Nanobody substitutions against an Apatococcus FHA domain-containing protein

A loop phenylalanine was the only aromatic residue in an otherwise aliphatic and polar site on the target, an FHA domain-containing protein from Apatococcus. All structures were computed, and every statement about binding is a prediction from a modeled interface, not a measurement.

Target sequence: MVQCQEPKKTRVADSLVLEVLEGPCAGASLSKNSHWLPIGRTARSKFQIKDPSISEQHAELCWTGCNWELQDLDSTCGTYVNGARLTARVTFNLKDGDLIRFGADTVAKAEIVPIPTELVTVEQYLQAECCRLVQQLKGSAELHASQLRKKWSQERSQIVNS

Starting nanobody: QVQLVESGGGVVQTGDSLMLSCTVSGHTDGINIMGWFRQTPRKQREFVAAIRGIGGKTIYGNSVKGRFTVSRDNAKNMVYLRMNSLKPEDTAVYFCAVNVGVIYRYYDEESYNYWGQGTQVTVSS

The two are predicted to dock like this:
């Protein structure tokens, strides 16, 4: 994935704040109205966290049109969500309340609040619904493909062993 | 390029209630947190209360917790501070302030980019 496209006038992502609970930056909150939020130790990142254990290009958050996704950018010390280490460069669907550890010391809580319905145009609502349906369809297709791969592998294994 | 105007200050008696208002205008779409601070002549500004622009979480200083309530009206771009059970120690100039940066600490006045001119609250015995 390259960078998220950011429509300027009518598109809004769900609100996202990272509340830093632990680490050198404990007590800080990180917030920016953007669809793409790189996370790192240096000022080149929109979410700069001054923690020596955090890579210069550590992770990123991207708004997909209907949810926030977190991706570890092959960081030195890793990114963890609710205790589980993320696989590098694989997107994770971030949810409200998730606890994220960046590197060795920094723990942040994700606070995600949907845009109130009275602030969303009909077009924006429909675009978000389409996004959700497309993601559901892709997930179902991937699950079905995975099941077919397992059946095929089992049939090949029986042939080889017989 | 955010302007803040406080109103609602005045002279009240111990035990009274008072509500302060802050009108927020200008480029308001980047506001992360809206806070209330107060200052007496002999002290630095003290954090009173804040409300996040995103999610609406409220945060209170220890001296006012349980007595003060911060709220907002996003449609009117207004922030309110409801002050109950007022004490003479609450006498101060009250300021509203906002943060529009990426990182902030809610209690730290240096985190706030724009400030109102203040409104006087005086609590008599």
């Amino acid at each position: 994935m390259v960078q998220c496209q950011e429509p300027k006038k009518t598109r809004v992502a769900d609100s996202l704040v990272l509340e830093v609970l632990e680490g050198p930056c404990a007590g800080a909150s990180l917030s920016k109205n953007s669809h793409w939020l790189p996370i790192g130790r240096t000022a080149r990142s929109k979410f700069q966290i001054k923690d020596p254990s955090i890579s210069e290009q550590h992770a990123e958050l991207c708004w997909t049109g209907c949810n926030w996704e977190l991706q570890d950018l092959d960081s030195t010390c890793g990114t963890y969500v609710n205790g589980a280490r993320l696989t590098a460069r694989v997107t994770f669907n971030l949810k409200d309340g998730d606890l994220i550890r960046f590197g060795a010391d920094t723990v942040a809580k994700a606070e995600i609040v949907p845009i109130p319905t009275e602030l969303v145009t009909v077009e924006q609502y429909l675009q978000a619904e389409c996004c959700r349906l497309v993601q559901q369809l892709k997930g179902s297709a991937e699950l079905h493909a995975s099941q077919l791969r397992k059946k095929w592998s089992q049939e090949r294994s029986q042939i080889v062993n017989s | 390029q955010v302007q803040l105007v406080e109103s609602g200050g005045g002279v009240v008696q111990t035990g009274d209630s008072l509500m302060l208002s802050c009108t927020v205008s200008g480029h308001t779409d980047g506001i992360n947190i809206m806070g209330w601070f107060r200052q007496t002549p002999r002290k630095q500004r003290e954090f009173v209360a804040a409300i996040r622009g995103i999610g609406g979480k409220t945060i209170y200083g220890n001296s006012v917790k349980g007595r003060f309530t911060v709220s907002r009206d996003n449609a009117k771009n207004m922030v309110y501070l409801r002050m109950n059970s007022l004490k003479p120690e609450d006498t101060a100039v009250y300021f509203c302030a906002v943060n529009v940066g990426v990182i902030y600490r809610y209690y730290d006045e240096e985190s706030y980019n724009y400030w109102g001119q203040g409104t006087q609250v005086t609590v008599s015995s």

Residues were numbered sequentially along each chain, not by an antibody scheme. Each round modified the reference, the best design so far. The first reference was the starting nanobody, which had no reliable docking position.

Round 1. V102F, Y104G and R105H in CDR3 came out behind in the prediction. They moved an aromatic ring two positions earlier and removed a positive charge. Neither design docked convincingly, so contacts could not explain the difference.

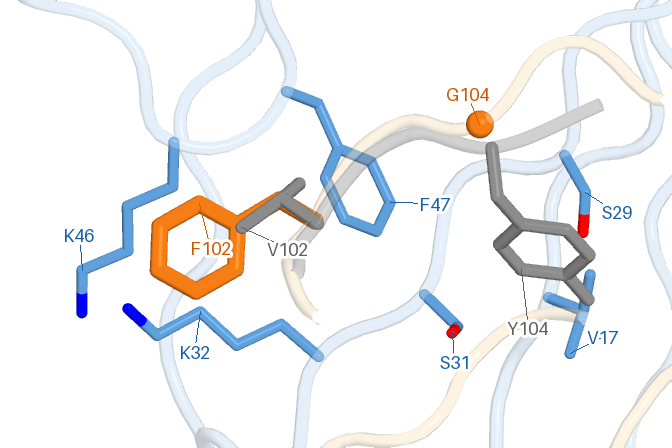
V102F and Y104G near target Ser29, Ser31 and Phe47, with old side chains gray, new ones orange and target residues blue. Each close-up shows one of several predicted models, with close polar atoms joined by dashes; a bond that most other predictions lack is treated as absent in the text.

Round 2. V102L alone was predicted to diminish binding. The longer hydrophobic side chain left the placement uncertain, and the starting design remained the reference.

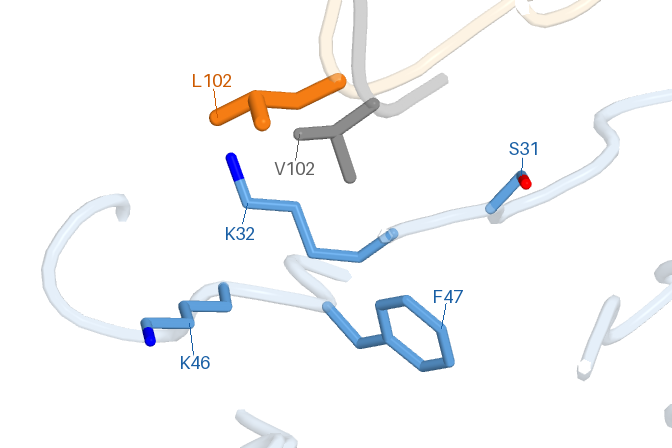
V102L near target Ser31, Lys32, Lys46 and Phe47.

Round 3. N32Y in CDR1, G53L in CDR2 and V102S in CDR3 were predicted to be damaging together. Added bulk in two loops and a hydroxyl in the third yielded no dependable interface to interpret.

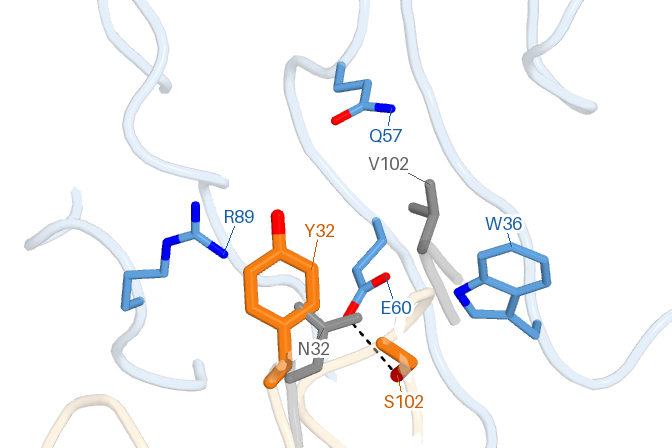
V102S and N32Y near target Trp36, Gln57, Glu60 and Arg89, with the old binder laid onto the new pose.

Round 4. V102S, I103F and E109P, all in CDR3, came out far ahead in the prediction and became the reference. A defined complex emerged. Binder Ser102 paired its backbone with target Ser31, hydrogen-bonded to the Lys46 backbone and rested against Lys32 and Phe47. Binder Phe103 covered target Cys25, Ala28 and Leu30, a nonpolar patch suited to a ring, while Pro109 made no lasting contact. Ser102 had not sufficed in round 3, but the individual contributions remained unresolved.

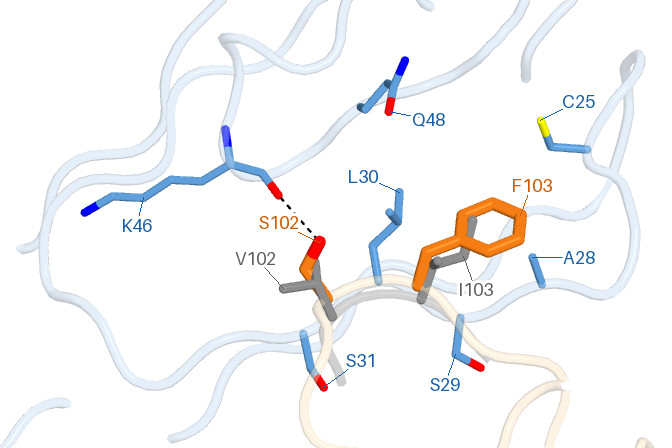
V102S and I103F near target Cys25, Ala28, Leu30, Ser31 and Lys46.

Round 5. I54L in CDR2, with S102A and F103L, was predicted to destabilize the complex. Binder Ala102 kept the backbone pairing but lost target Lys32, Lys46 and Phe47, suggesting a role for the serine hydroxyl. Leu103 reached the same patch as phenylalanine, and residue 54 shifted from target Ser15 to Asn33. Binder Lys57 lost its salt bridge to target Glu19, although Arg105 gained a hydrogen bond to the target's Cys25 backbone.

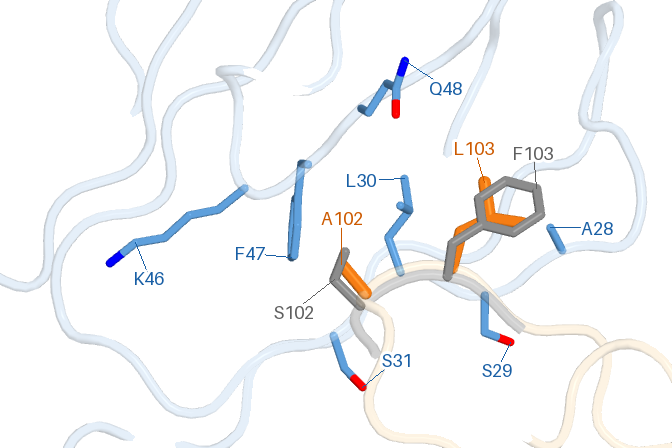
S102A and F103L near target Ala28, Leu30, Ser31, Lys46 and Phe47.

Round 6. I54L, S102F and Y104G were predicted to diminish binding sharply, and the model no longer placed the nanobody reliably. Phenylalanine may have been too large for the serine's niche. Binder Tyr104 had lain against target Ser29 and paired with its backbone, an arrangement that flexible glycine might have loosened.

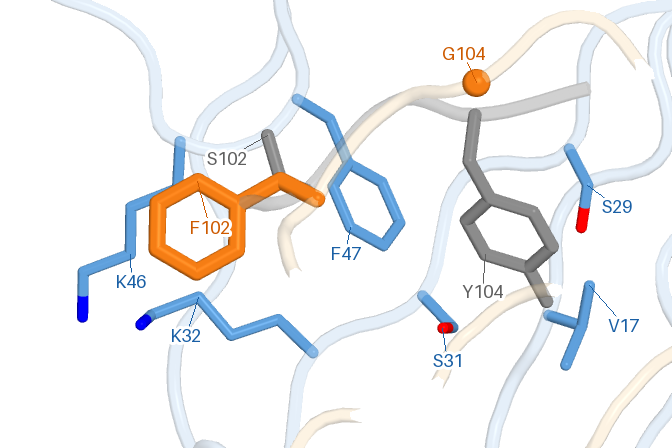
S102F and Y104G near target Val17, Ser29, Ser31 and Phe47.

Round 7. R52S in CDR2, with S102N and F103R, fell far behind in the prediction, with no settled pose. Binder Arg52 had touched target Val17 and formed salt bridges with Glu19 and Glu111, which serine could not replace. The variant also enlarged residue 102 and put a charge where Phe103 had met the nonpolar patch, so several causes were plausible.

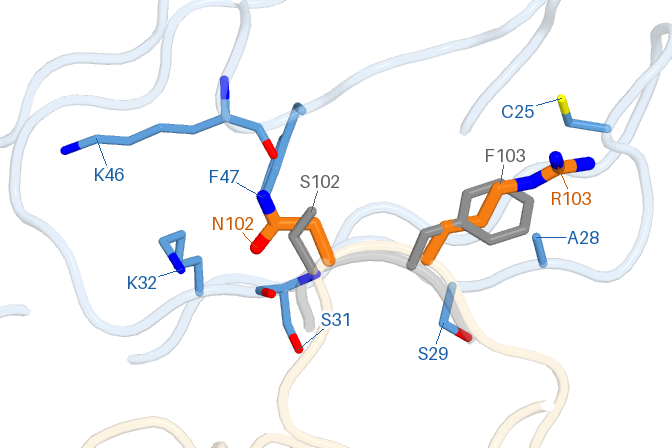
F103R and S102N near target Cys25, Ala28, Ser31 and Lys46, with the variant laid onto the earlier design's pose.

Round 8. F103Y, Y104F and R105K were predicted to be severely damaging. Docking became uncertain despite their conservative chemistry. A hydroxyl at 103 may have suited the nonpolar patch poorly, and the hydroxyl at 104 was removed. Lysine also lacked the guanidinium group of binder Arg105, which had hydrogen-bonded to the target's Ala26 backbone and lain along Gly27 and Ala28.

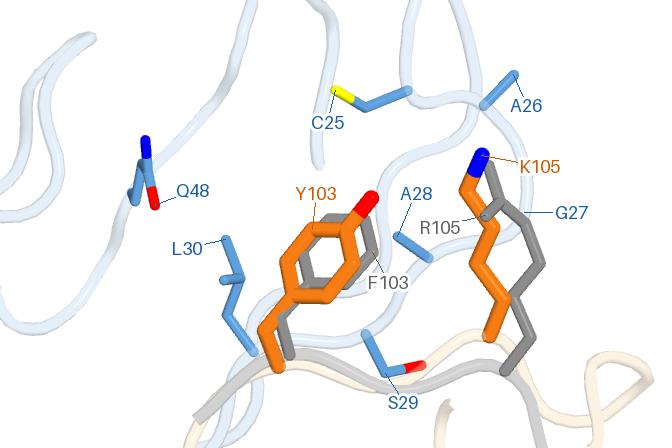
F103Y and R105K near target Cys25, Ala26, Gly27, Ala28 and Leu30.

Round 9. G56D in CDR2, with S102D and P109A, was predicted to destabilize the complex greatly, leaving no credible pose. Of the three binder positions, only 102 had made steady target contacts. Aspartate might have fitted badly against the target backbone there, even with lysines nearby, though indirect effects of the other substitutions remained possible.

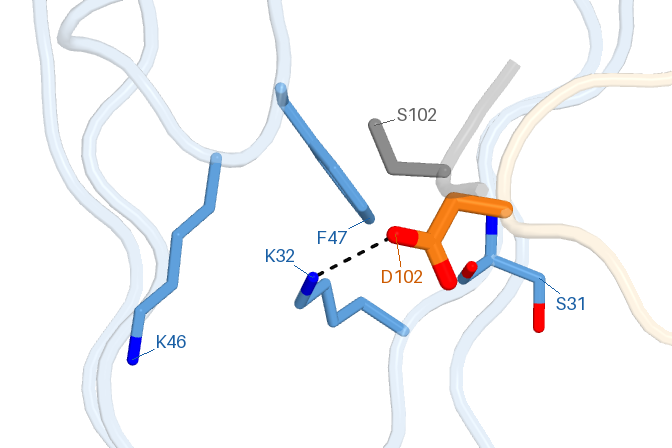
S102D near target Ser31, Lys32, Lys46 and Phe47.

Round 10. I54R, K57S and Y104K came out far behind in the prediction and gave no trustworthy complex. Binder Ile54 had touched target Ser15, and Lys57 had paired with Glu19 and Glu111. The variant removed that charge while adding others at 54 and 104, suggesting that the location of a positive charge mattered.

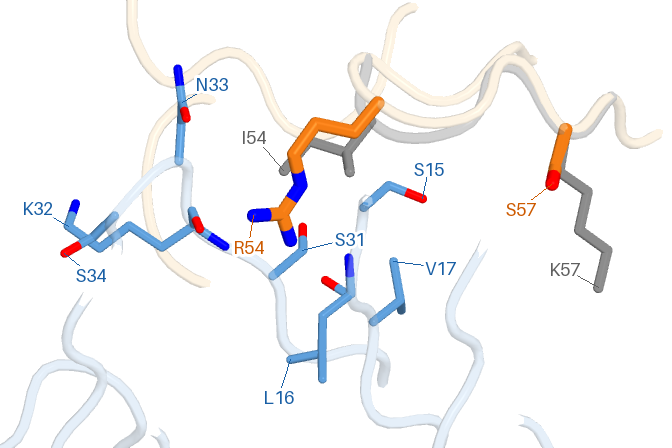
I54R and K57S near target Ser15, Val17 and Asn33, with the variant laid onto the earlier design's pose.

Round 11. G101S alone, in CDR3, was predicted to be advantageous and became the reference. Both glycine and serine only grazed target Ser31, and the bridge from binder Lys57 to target Glu19 disappeared. The contacts did not explain the gain, although serine might have steadied the loop.

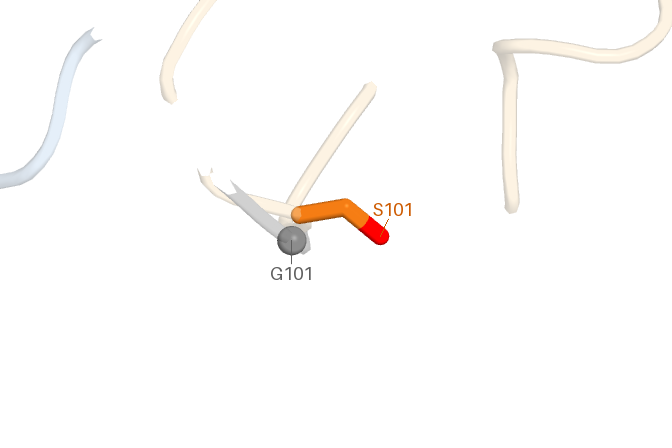
G101S, with no target residue close enough to be drawn.

Round 12. With N32T, S101P and Y104R, the prediction was for greatly diminished binding, and the pose became unreliable. Binder Asn32 had hydrogen-bonded to target Ser31, and Tyr104 had paired with Ser29. Losing the ring, or forcing a proline into the adjoining backbone, could have disturbed this arrangement.

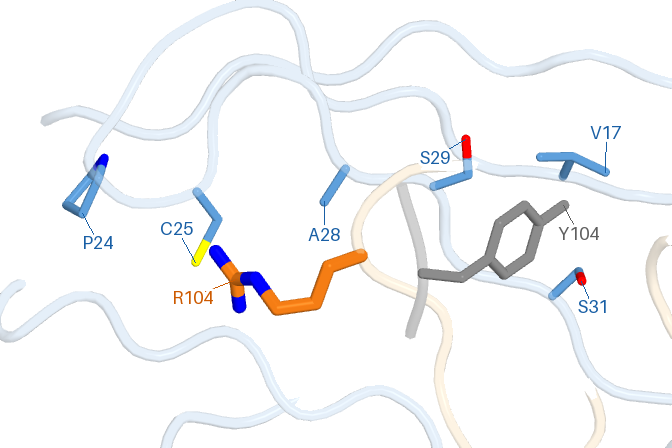
Y104R near target Val17, Ala28, Ser29 and Ser31, with the variant laid onto the earlier design's pose.

Round 13. N32Y and G53L, with Y107G in CDR3, were predicted to boost binding and were carried forward. Binder Tyr32 exchanged asparagine's hydrogen bond to target Ser31 for packing against Ser31 and Lys32 and a bond to the Asn33 backbone. Neither Leu53 nor Gly107 made steady contact, and the old Tyr107 had only brushed target Gly27. Binder Ile54 extended onto target Val17 and Val113, while Lys57 switched from Glu111 to Glu19. Binder Arg52 lost its packing on Glu19, and Ser102 lost Phe47. The first two substitutions had also appeared in round 3, so their value possibly depended on an already docked CDR3.

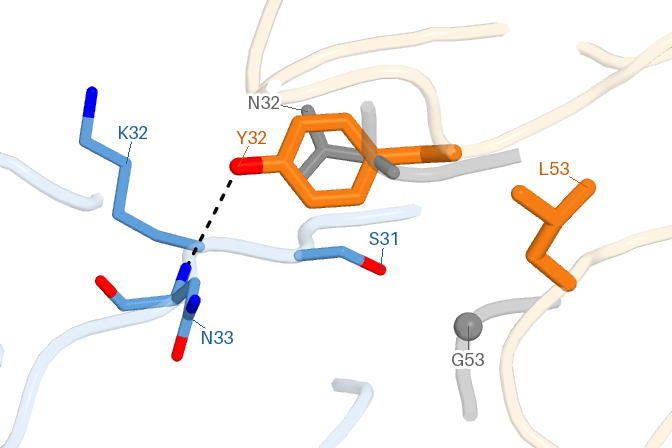
N32Y and G53L near target Ser31, Lys32 and Asn33.

Round 14. Y32F, R52I and Y104S were predicted to be highly damaging, with no stable placement. They removed the hydroxyl of binder Tyr32, the charge facing target Glu19 and Glu111, and the ring of Tyr104, which by then also packed against and hydrogen-bonded to target Ser31. Any of these losses might have contributed.

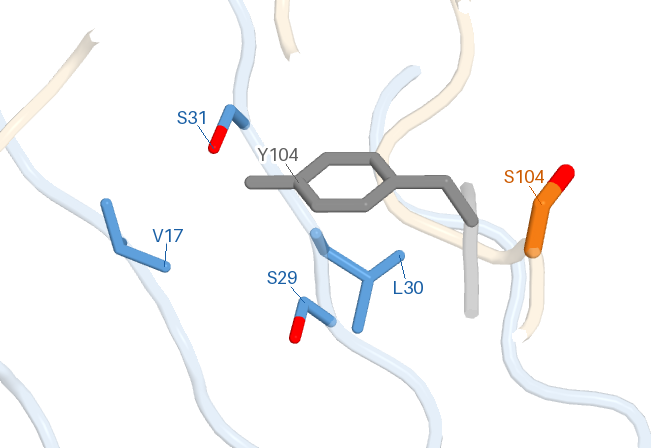
Y104S near target Val17, Ser29, Leu30 and Ser31, with the variant laid onto the earlier design's pose.

Round 15. I54P and Y104W, with Y106F in CDR3, came out well behind in the prediction, by a large margin, although the complex stayed defined. Binder Pro54 lost target Val113. Trp104 kept the Ser29 pairing and reached Val17 and Leu30, but lost the hydrogen bond to Ser31. Phe106 gave up tyrosine's bonds to target Glu19 and Ser29, and Phe103 slipped off Cys25. The larger ring at 104 apparently did not compensate.

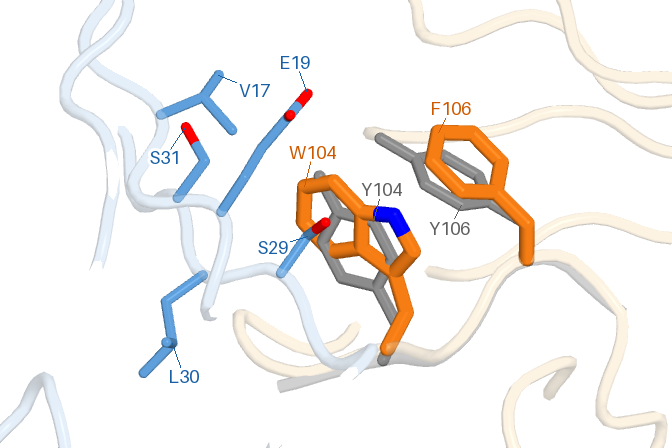
Y104W and Y106F near target Val17, Glu19, Ser29, Leu30 and Ser31.

Round 16. Y32Q, G56D and Y106M were predicted to stabilize the complex and became the reference. Binder Gln32 packed against and hydrogen-bonded to target Ser31, giving up Lys32 and Asn33. Asp56 made no steady contact, nor did Met106, so the Tyr106 bonds to target Glu19 and Ser29 appeared dispensable. Binder Ser102 regained target Phe47 and Arg105 added a bond to the Cys25 backbone, while Tyr104 lost its packing on Ser31. A slightly better seating of CDR3 may have outweighed the losses.

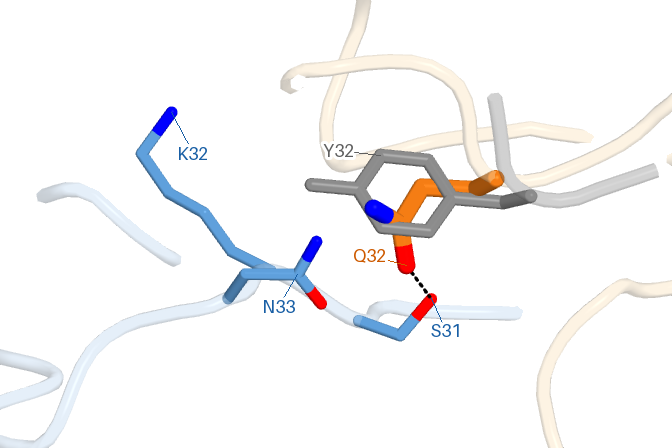
Y32Q near target Ser31, Lys32 and Asn33.

The round 16 design was the best overall, far ahead of the start in the prediction and with a confidently modeled interface. It carried N32Q, G53L, G56D, G101S, V102S, I103F, Y106M, Y107G and E109P.

Final nanobody: QVQLVESGGGVVQTGDSLMLSCTVSGHTDGIQIMGWFRQTPRKQREFVAAIRLIGDKTIYGNSVKGRFTVSRDNAKNMVYLRMNSLKPEDTAVYFCAVNVSSFYRMGDPESYNYWGQGTQVTVSS

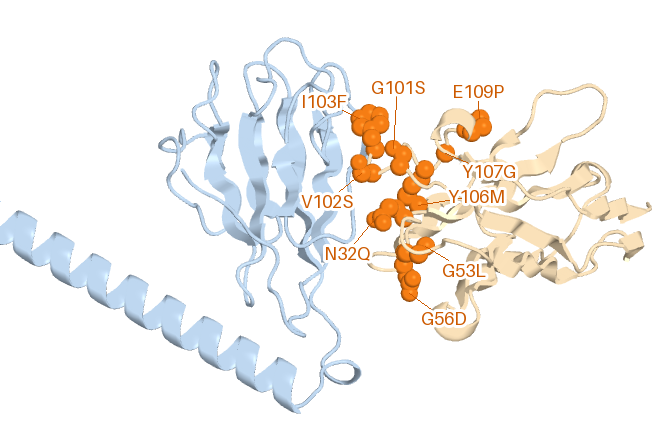
The final complex, with the target pale blue, the binder pale orange and side chains that differ from the start as orange spheres.

The predictions favored a CDR3 that paired its backbone with target Ser29 and Ser31. Within it, they favored a small hydroxyl-bearing serine at 102 beside target Lys46 and Phe47, phenylalanine at 103 on Cys25, Ala28 and Leu30, tyrosine at 104 hydrogen-bonding to Ser31, and arginine at 105 bonding to the Cys25 and Ala26 backbone. CDR2 contributed a positive Arg52 against target Glu19 and Glu111 and a hydrophobic Ile54 over Ser15, Val17 and Val113. Binder position 32 accommodated several hydrogen-bonding side chains near target Ser31, and serine was preferred to glycine at 101.

The predictions disfavored variants with bulk or charge at 102, with replacements for Phe103 or Tyr104, even similar ones, or without the charge at 52. Most of these substitutions were tested in combination, so their individual effects remained inferences.